# Substitutions in an antibody Fv against a Listeria heme-degrading monooxygenase

The target was the ABM domain of a heme-degrading monooxygenase from Listeria monocytogenes serovar 1/2a.

Target sequence: VVVFEYIHLRDEEIPIFLQMYQRASLHFSETPGLQSTKLTKAMNMNKFLIISFWDSEVFFHDWKKSPLSKEITNIMRKNNTQSGFSHE

Starting heavy (HC) and light (LC) chains, each numbered sequentially: VH: QVQLQQWGAGLLKPSETLSLTCAVYGGSLRSGLWSWIRQPPGKGLEWIGEIFLGRFPNYNPSLKSRVTMSVDTSKNQFSLKVSSVTAADTAVYFCARYDFRIRSLDVWGKGTTVTVSS VL: QSVLTQPPSASGTPGQRVSISCSGSSSNIGSNDVWWYQQLPGTAPKLLIFQDNKRPSGVPDRFSGSKSGTSASLAISGLRSEDEADYYCAAFDKSLKMVVFGTGTKVTVL

Predicted structure:
């Protein structure tokens, strides 16, 4: 399945977010059911999109309960983030 | 300004566990990545590991099986343990901060000399 | 072997320019910032250059950094006796998932 997570950041928040995301992503290879993930930036905007590919919805929901995911969500919630789902 | 003070036992026997502590002054453990680096006598710097957000360690793959880092939030301290030491673990050990904004290790402790006897 | 390779030594006379190379790969220098350390004998490393070519406050402008492709360079212009030290490059390596240091260069002032 493919999951879309939308992130909106102020200019001063971008460098810290990108570095924190880079370090958090080191632990993604240990995440059950995660096939791949990509952080993308909307052109000329302070919007980011995380696109992640999962073996199933169950794996994604288990990830959202993990401590690492909750810390990433904390950072994103301060910046008016949204998330969406699309099923295969 | 962030300052780091470090301490621990300096003389060990083979097979013992090295234990070092680093106290953070003028900053929070959640404001960066907190790292350990070592330098054997007359040799270069070797990165040991870091702890992200006081909770998520990342270790040098060559040392990972023997290394543990931990945090004491109430004391604003982070620690290193290296198990089953040998003479190859003899080095000066530094704690340091990785600052997300400048993307480098910018503040270093003064170092702790650790000697593993033969 | 070593992930970031530097010449083992470099030398010059006072007032000369010395350059130190740092050779890496696409997984480190090619993908991430390079930073440099000066280490005086018996002391902890001091940050000299960050983000390829920027100097922290208090570092003289005779120290400069540059990066091209998978290689980086530190230049010391107007060499002085107090510049006699070991110099290390560093970068994050995304393949090894760790910070890597260069092999180190001992600069001697003749």
């Amino acid at each position: 399945v493919v999951v879309f997570e939308y992130i909106h950041l102020r200019d001063e928040e971008i460098p810290i977010f990108l570095q924190m995301y880079q370090r958090a992503s080191l632990h993604f290879s240990e995440t059950p059911g995660l096939q791949s993930t990509k952080l993308t930036k909307a052109m000329n905007m302070n919007k980011f999109l995380i696109i992640s590919f999962w073996d199933s919805e169950v794996f994604f929901h288990d990830w959202k309960k993990s401590p690492l995911s909750k810390e990433i969500t904390n950072i994103m919630r301060k910046n008016n983030t949204q998330s969406g789902f699309s099923h295969e | 300004q962030v300052q780091l003070q470090q301490w621990g036992a300096g003389l060990l026997k083979p097979s013992e566990t090295l234990s070092l502590t680093c106290a953070v002054y003028g900053g929070s453990l959640r404001s960066g990545l907190w790292s350990w680096i070592r330098q054997p006598p007359g040799k270069g710097l070797e990165w040991i590991g870091e702890i992200f957000l006081g909770r998520f360690p990342n270790y040098n793959p060559s040392l990972k099986s023997r290394v543990t880092m931990s945090v004491d939030t109430s004391k604003n301290q982070f620690s290193l343990k290296v198990s089953s030491v040998t003479a190859a673990d003899t080095a000066v050990y530094f704690c340091a901060r990785y600052d997300f904004r400048i993307r480098s290790l910018d503040v270093w402790g003064k170092g702790t000399t650790v000697t593993v006897s033969s | 072997q070593s992930v970031l390779t530097q010449p083992p030594s470099a030398s010059g006379t006072p007032g000369q320019r010395v350059s130190i190379s740092c050779s890496g790969s696409s997984s480190n220098i090619g993908s991430n910032d390079v930073w440099w350390y000066q280490q005086l004998p018996g002391t902890a490393p001091k940050l000299l250059i960050f983000q390829d070519n920027k100097r922290p406050s208090g570092v003289p402008d005779r120290f400069s950094g540059s990066k091209s492709g998978t290689s980086a360079s530190l230049a010391i212009s107007g060499l002085r006796s107090e510049d006699e030290a070991d110099y290390y490059c560093a970068a994050f390596d995304k393949s090894l998932k760790m910070v890597v240091f260069g092999t180190g260069t001992k600069v001697t002032v003749l």

All structures and outcomes here were computed predictions, and none was confirmed by experiment.

## 1. LC F92->S

LC F92, in CDR-L3, rested against target R23 and L26. The mutant ranked slightly worse, so the starting design remained the reference. Serine made no lasting contact, suggesting that the ring had usefully covered those side chains.

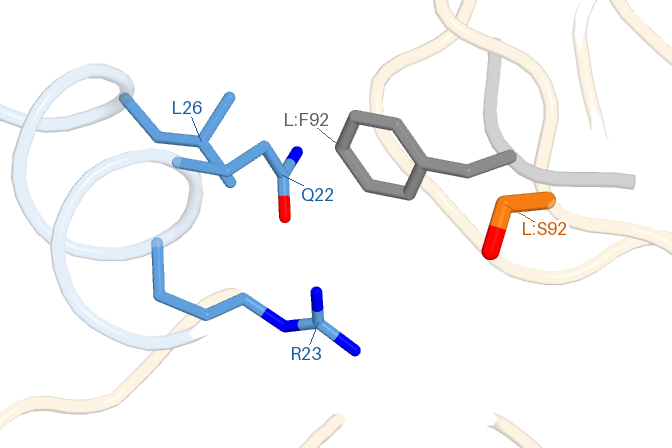
LC F92->S near target Q22, R23 and L26, with the old side chain gray, the new one orange and the target blue. The close-ups each come from a single predicted structure, whose polar contacts are dashed; the text goes by what most predictions agree on, which may be fewer bonds.

## 2. HC F52->W/F56->E/P57->T/Y98->W

In CDR-H2, HC F52 touched target M20, R23 and A24, HC F56 covered target H27, P67, L68 and E71, and HC P57 grazed target H27. In CDR-H3, HC Y98 hydrogen-bonded to target Q19 and leaned on R23.

This combination ranked about the same and was dropped. HC W52 additionally reached target L68 and E71, while HC E56 lost P67 and E71. Gains and losses may have cancelled.

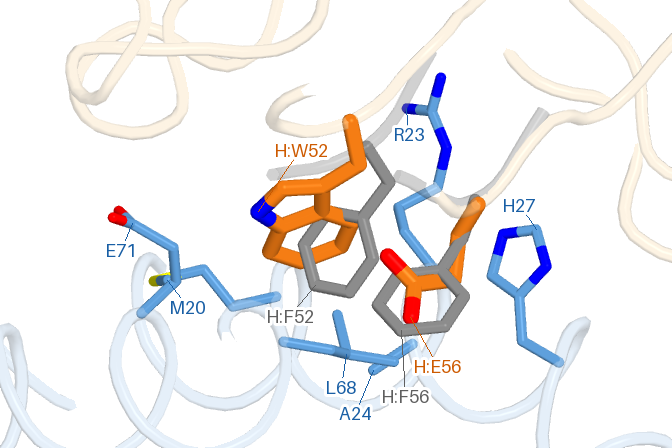
HC F52->W/F56->E with target M20, R23, A24, H27, L68 and E71.

## 3. HC L53->G/R103->Q

HC L53, in CDR-H2, lay against target M20 and E71, and HC R103, in CDR-H3, against target Q19. The pair ranked better and became the reference.

Glutamine kept the Q19 contact, glycine only brushed the target, and HC F52 gained target I72 and I75. Removing the leucine may have let that neighboring ring settle closer, although neither substitution was tested alone.

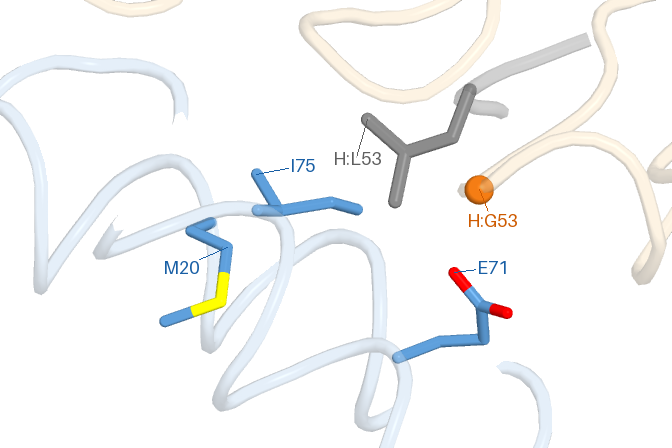
HC L53->G beside target M20, E71 and I75.

## 4. HC L33->D/P57->H/Y98->F and LC N32->Q

HC L33, in CDR-H1, and HC Y98 both contacted target R23, while HC P57 skimmed target H27. HC Y98 also hydrogen-bonded to target Q19, and LC N32, in CDR-L1, to target Q22.

The mutant ranked far worse and could not be placed reliably on the target. Putting a charge at hydrophobic HC position 33 may have been costly, but no dependable contacts were available to tell.

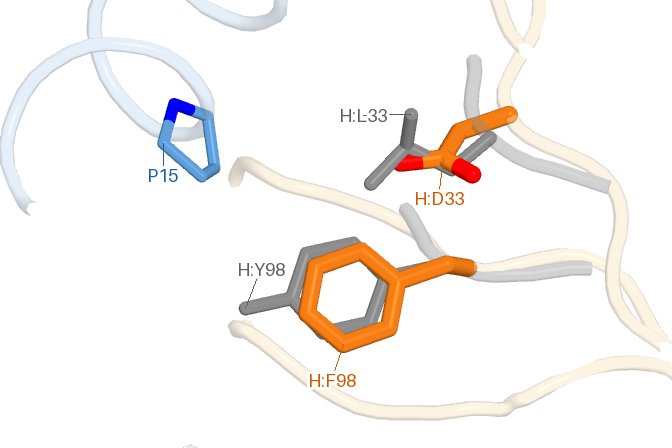
HC L33->D/Y98->F with target P15.

## 5. HC R30->K/G53->L/Y98->W/Q103->E

HC R30, in CDR-H1, and HC G53 made only glancing contacts around target E71 and I75. HC Y98 met target Q19 and R23, and HC Q103 also touched Q19.

The ranking was essentially unchanged, and the reference stayed. The restored leucine reached target L68 and E71, but HC F52 lost target I72 and I75, and tryptophan lacked tyrosine's hydrogen bond. This looked like an even trade.

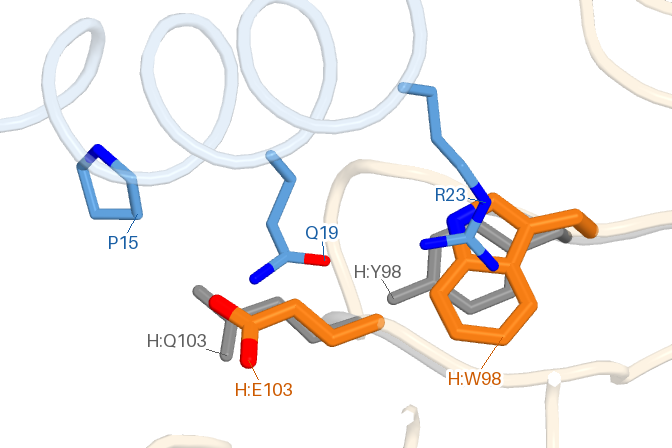
HC Y98->W/Q103->E near target P15, Q19 and R23.

## 6. LC K97->I

LC K97, in CDR-L3, touched only target L26. With isoleucine the design ranked better, and it was carried forward.

The new side chain contacted target Q22, R23 and L26. Elsewhere, HC N58 and the backbone of HC P57 gained hydrogen bonds to target H27. A branched hydrocarbon probably suited the leucine and the nonpolar stems of its neighbors better than a positive charge near R23 did.

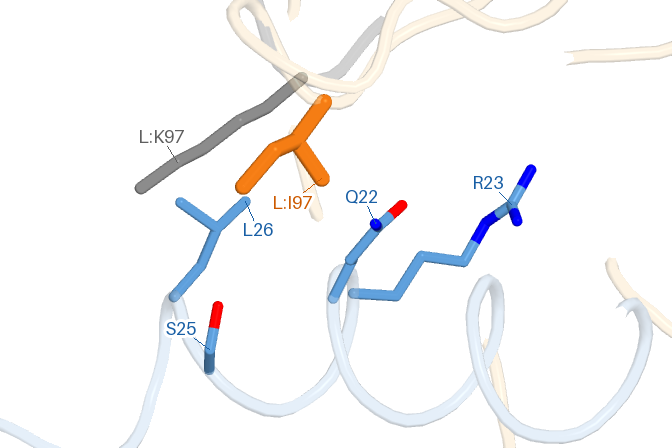
LC K97->I with target Q22, R23, S25 and L26.

## 7. HC R30->S/Q103->E and LC I97->K/V99->I

HC R30 formed a salt bridge with target E71 and a backbone hydrogen bond to K78, while HC Q103 grazed target P15, I16 and Q19. LC I97 covered target Q22, R23 and L26, and nearby LC V99 had no stable contact.

Together the substitutions ranked worse. Although HC E103 hydrogen-bonded to target Q19, HC S30 lacked the salt bridge and LC K97 retained only target L26. Undoing the previous gain probably contributed.

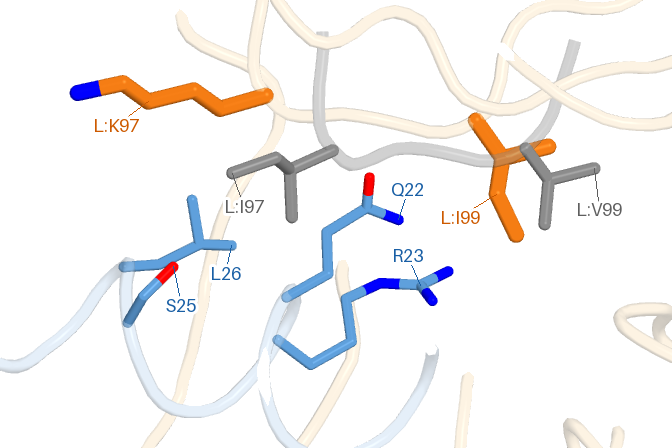
LC I97->K/V99->I near target Q22, R23, S25 and L26.

## 8. HC R30->S and LC I97->K

This pair again replaced the arginine bridging to target E71 and the isoleucine spanning target Q22, R23 and L26. It probably ranked worse and was not kept. Serine hydrogen-bonded to target K78, but lysine again reached only L26, consistent with a preference for hydrophobic coverage there.

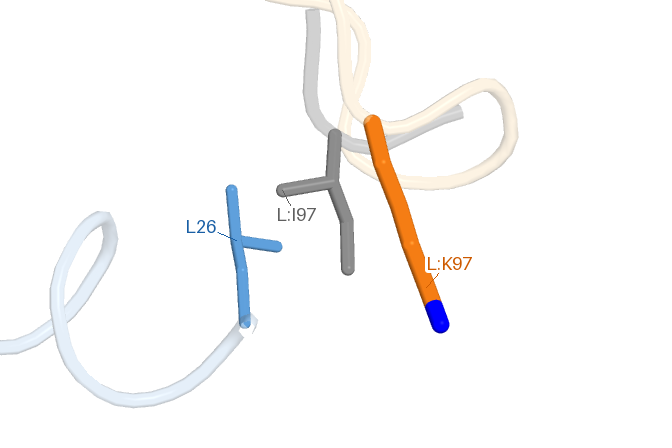
LC I97->K beside target L26.

## 9. HC F56->L

The ring of HC F56 lay across target H27, P67 and L68. Leucine ranked worse, though with some doubt, and phenylalanine stayed. The smaller side chain kept H27 and L68 but missed P67, so spanning this patch may take a broad ring.

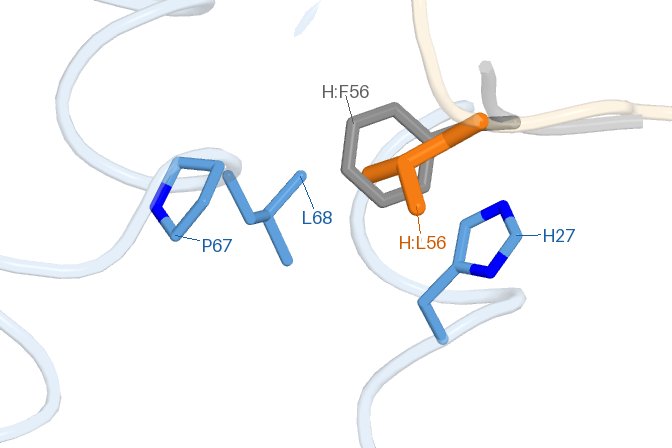
HC F56->L with target H27, P67 and L68.

## 10. HC L33->I/Y98->F/F100->S and LC N32->E

HC L33 and Y98 touched target R23, and both HC Y98 and LC N32 hydrogen-bonded to target Q19. HC F100, in CDR-H3, contacted target I16, Q19, M20, R23 and I75.

The mutant ranked better and became the reference. HC I33 still met target R23, HC F98 rested on target Q19, and LC E32 preserved its hydrogen bond. HC S100 merely brushed target I16. These sparser contacts did not explain the gain, and no single substitution could be credited.

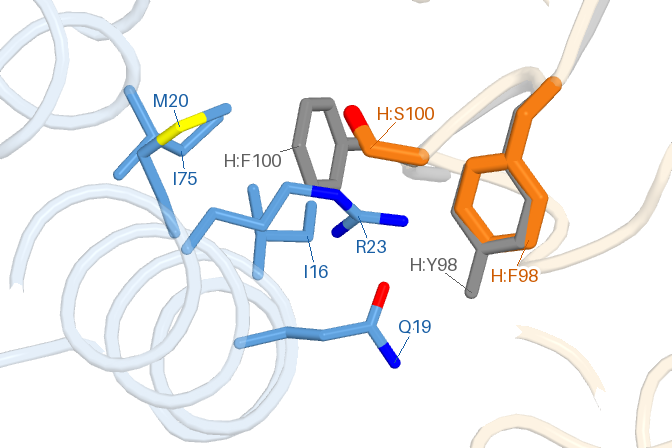
HC Y98->F/F100->S among target I16, Q19, M20, R23 and I75.

## 11. HC N58->Y

HC N58, in CDR-H2, hydrogen-bonded to target H27 and the R23 backbone while touching L26. Tyrosine ranked far worse, leaving no trustworthy model of the complex. Its bulky ring presumably could not reproduce the bonds of a compact amide.

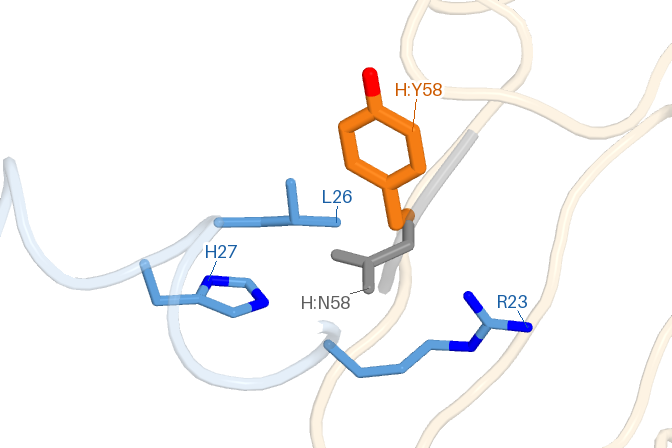
HC N58->Y near target R23, L26 and H27.

## 12. HC N58->S/F98->H/S100->L and LC K94->S

HC N58 held those same bonds, and HC F98 contacted target Q19. HC S100 lightly touched target I16, as LC K94, in CDR-L3, did target Q22.

This set ranked far worse, with no reliable placement. Serine may have been too short to replace asparagine, though the other substitutions could also have been responsible.

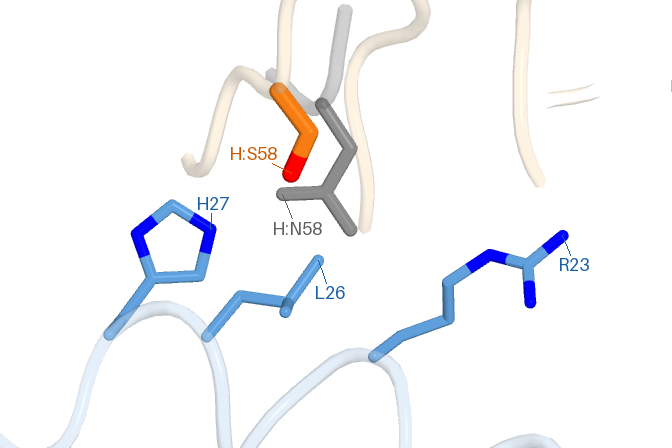
HC N58->S with target R23, L26 and H27.

## 13. HC N58->L

Leucine, similar in size but nonpolar, replaced the asparagine linking target R23 and H27. The design ranked far worse, and its position on the target was uncertain. Together with the tyrosine and serine mutants, this suggested that precisely placed hydrogen bonds mattered more than filling the space.

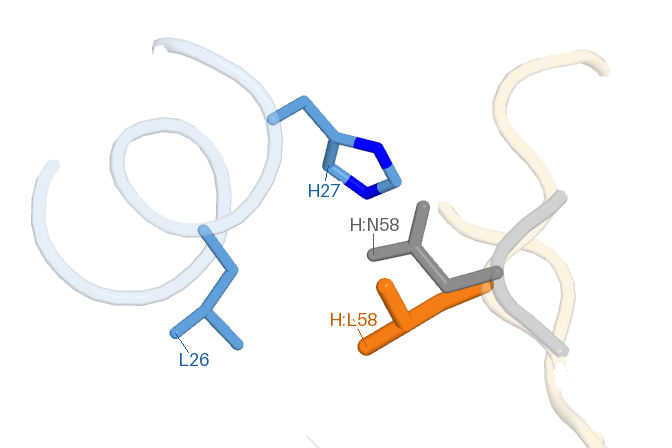
HC N58->L beside target L26 and H27.

## 14. LC K94->N

LC K94 only skimmed target Q22. The mutant ranked about level with the reference and was not adopted. Asparagine made the same faint contact, so this position seemed to contribute little.

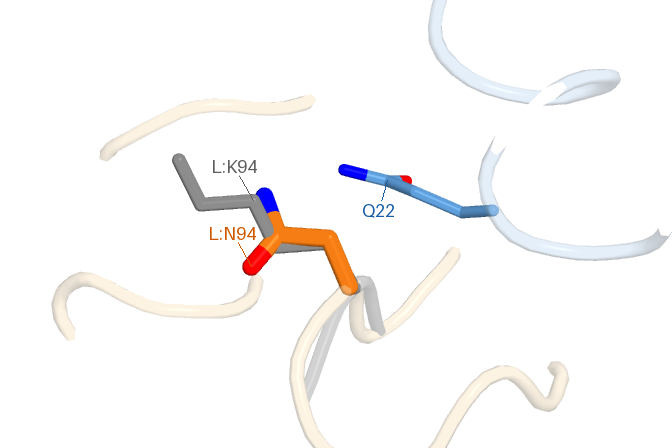
LC K94->N near target Q22.

## 15. HC R55->G and LC I97->K

HC R55, in CDR-H2, leaned on target P67, and LC I97 on target Q22, R23 and L26. Replacing both gave a design that ranked far worse.

The antibody shifted, with LC K97 forming a salt bridge to target E30. HC I33 lost target R23, and HC F52 lost target A24 and H27. New polar contacts apparently did not compensate for the disrupted central packing.

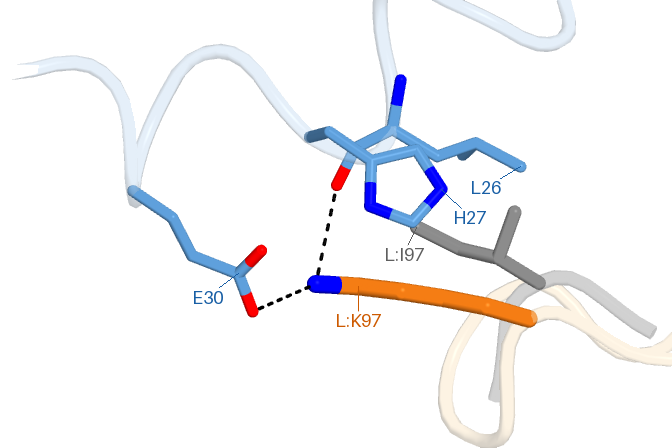
LC I97->K with target L26, H27 and E30.

## 16. HC G32->N and LC D52->N/I97->K/V99->I

HC G32 (CDR-H1), LC D52 (CDR-L2) and LC V99 had no persistent contacts, whereas LC I97 covered target Q22, R23 and L26. The mutant ranked far worse and was discarded.

Lysine kept only L26, while HC F52 lost target M20 and E71 and HC F56 lost target H27. Losing the isoleucine probably contributed, and the other substitutions may have altered loop shape.

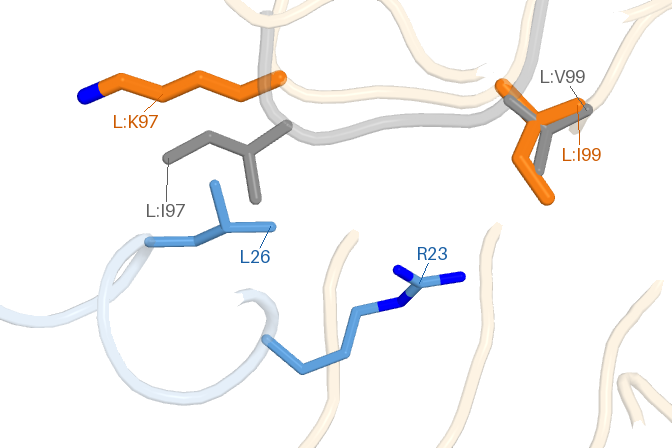
LC I97->K/V99->I near target R23 and L26.

## The final design and what the target favored

Mutant 10 was the best overall and ranked far better than the start, with a confidently predicted interface. It carried HC L33->I/L53->G/Y98->F/F100->S/R103->Q and LC N32->E/K97->I.

Final sequences: VH: QVQLQQWGAGLLKPSETLSLTCAVYGGSLRSGIWSWIRQPPGKGLEWIGEIFGGRFPNYNPSLKSRVTMSVDTSKNQFSLKVSSVTAADTAVYFCARFDSRIQSLDVWGKGTTVTVSS VL: QSVLTQPPSASGTPGQRVSISCSGSSSNIGSEDVWWYQQLPGTAPKLLIFQDNKRPSGVPDRFSGSKSGTSASLAISGLRSEDEADYYCAAFDKSLIMVVFGTGTKVTVL

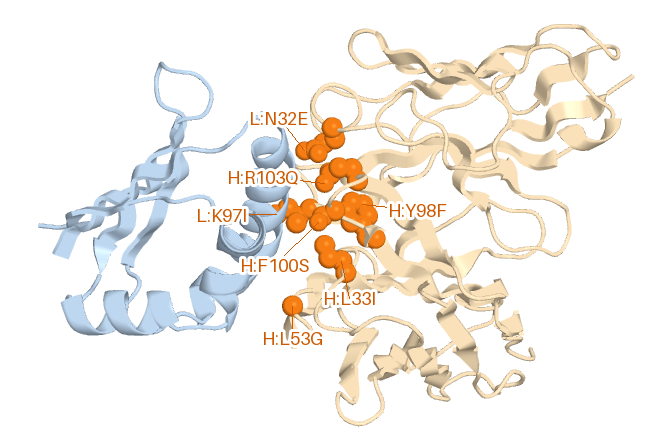
The final complex, with the target pale blue, the binder pale orange and side chains that differ from the start as orange spheres.

The predictions favored hydrophobic coverage of the target helix around R23, L26 and H27, secured by a few polar bonds. The clearest preferences were for hydrogen-bonding asparagine at HC 58 and nonpolar isoleucine at LC 97, with weaker support for aromatic rings at LC 92 and HC 56.

The modelled interface also rested on the broad contacts of HC F52 and on salt bridges from HC E50 to target R23 and HC R30 to target E71. HC Q103 and LC E32 supplied hydrogen bonds to target Q19. None of these five positions was tested alone.

The predictions disfavored replacing HC N58, returning lysine to LC 97, and trading central packing for new polar contacts at the edge.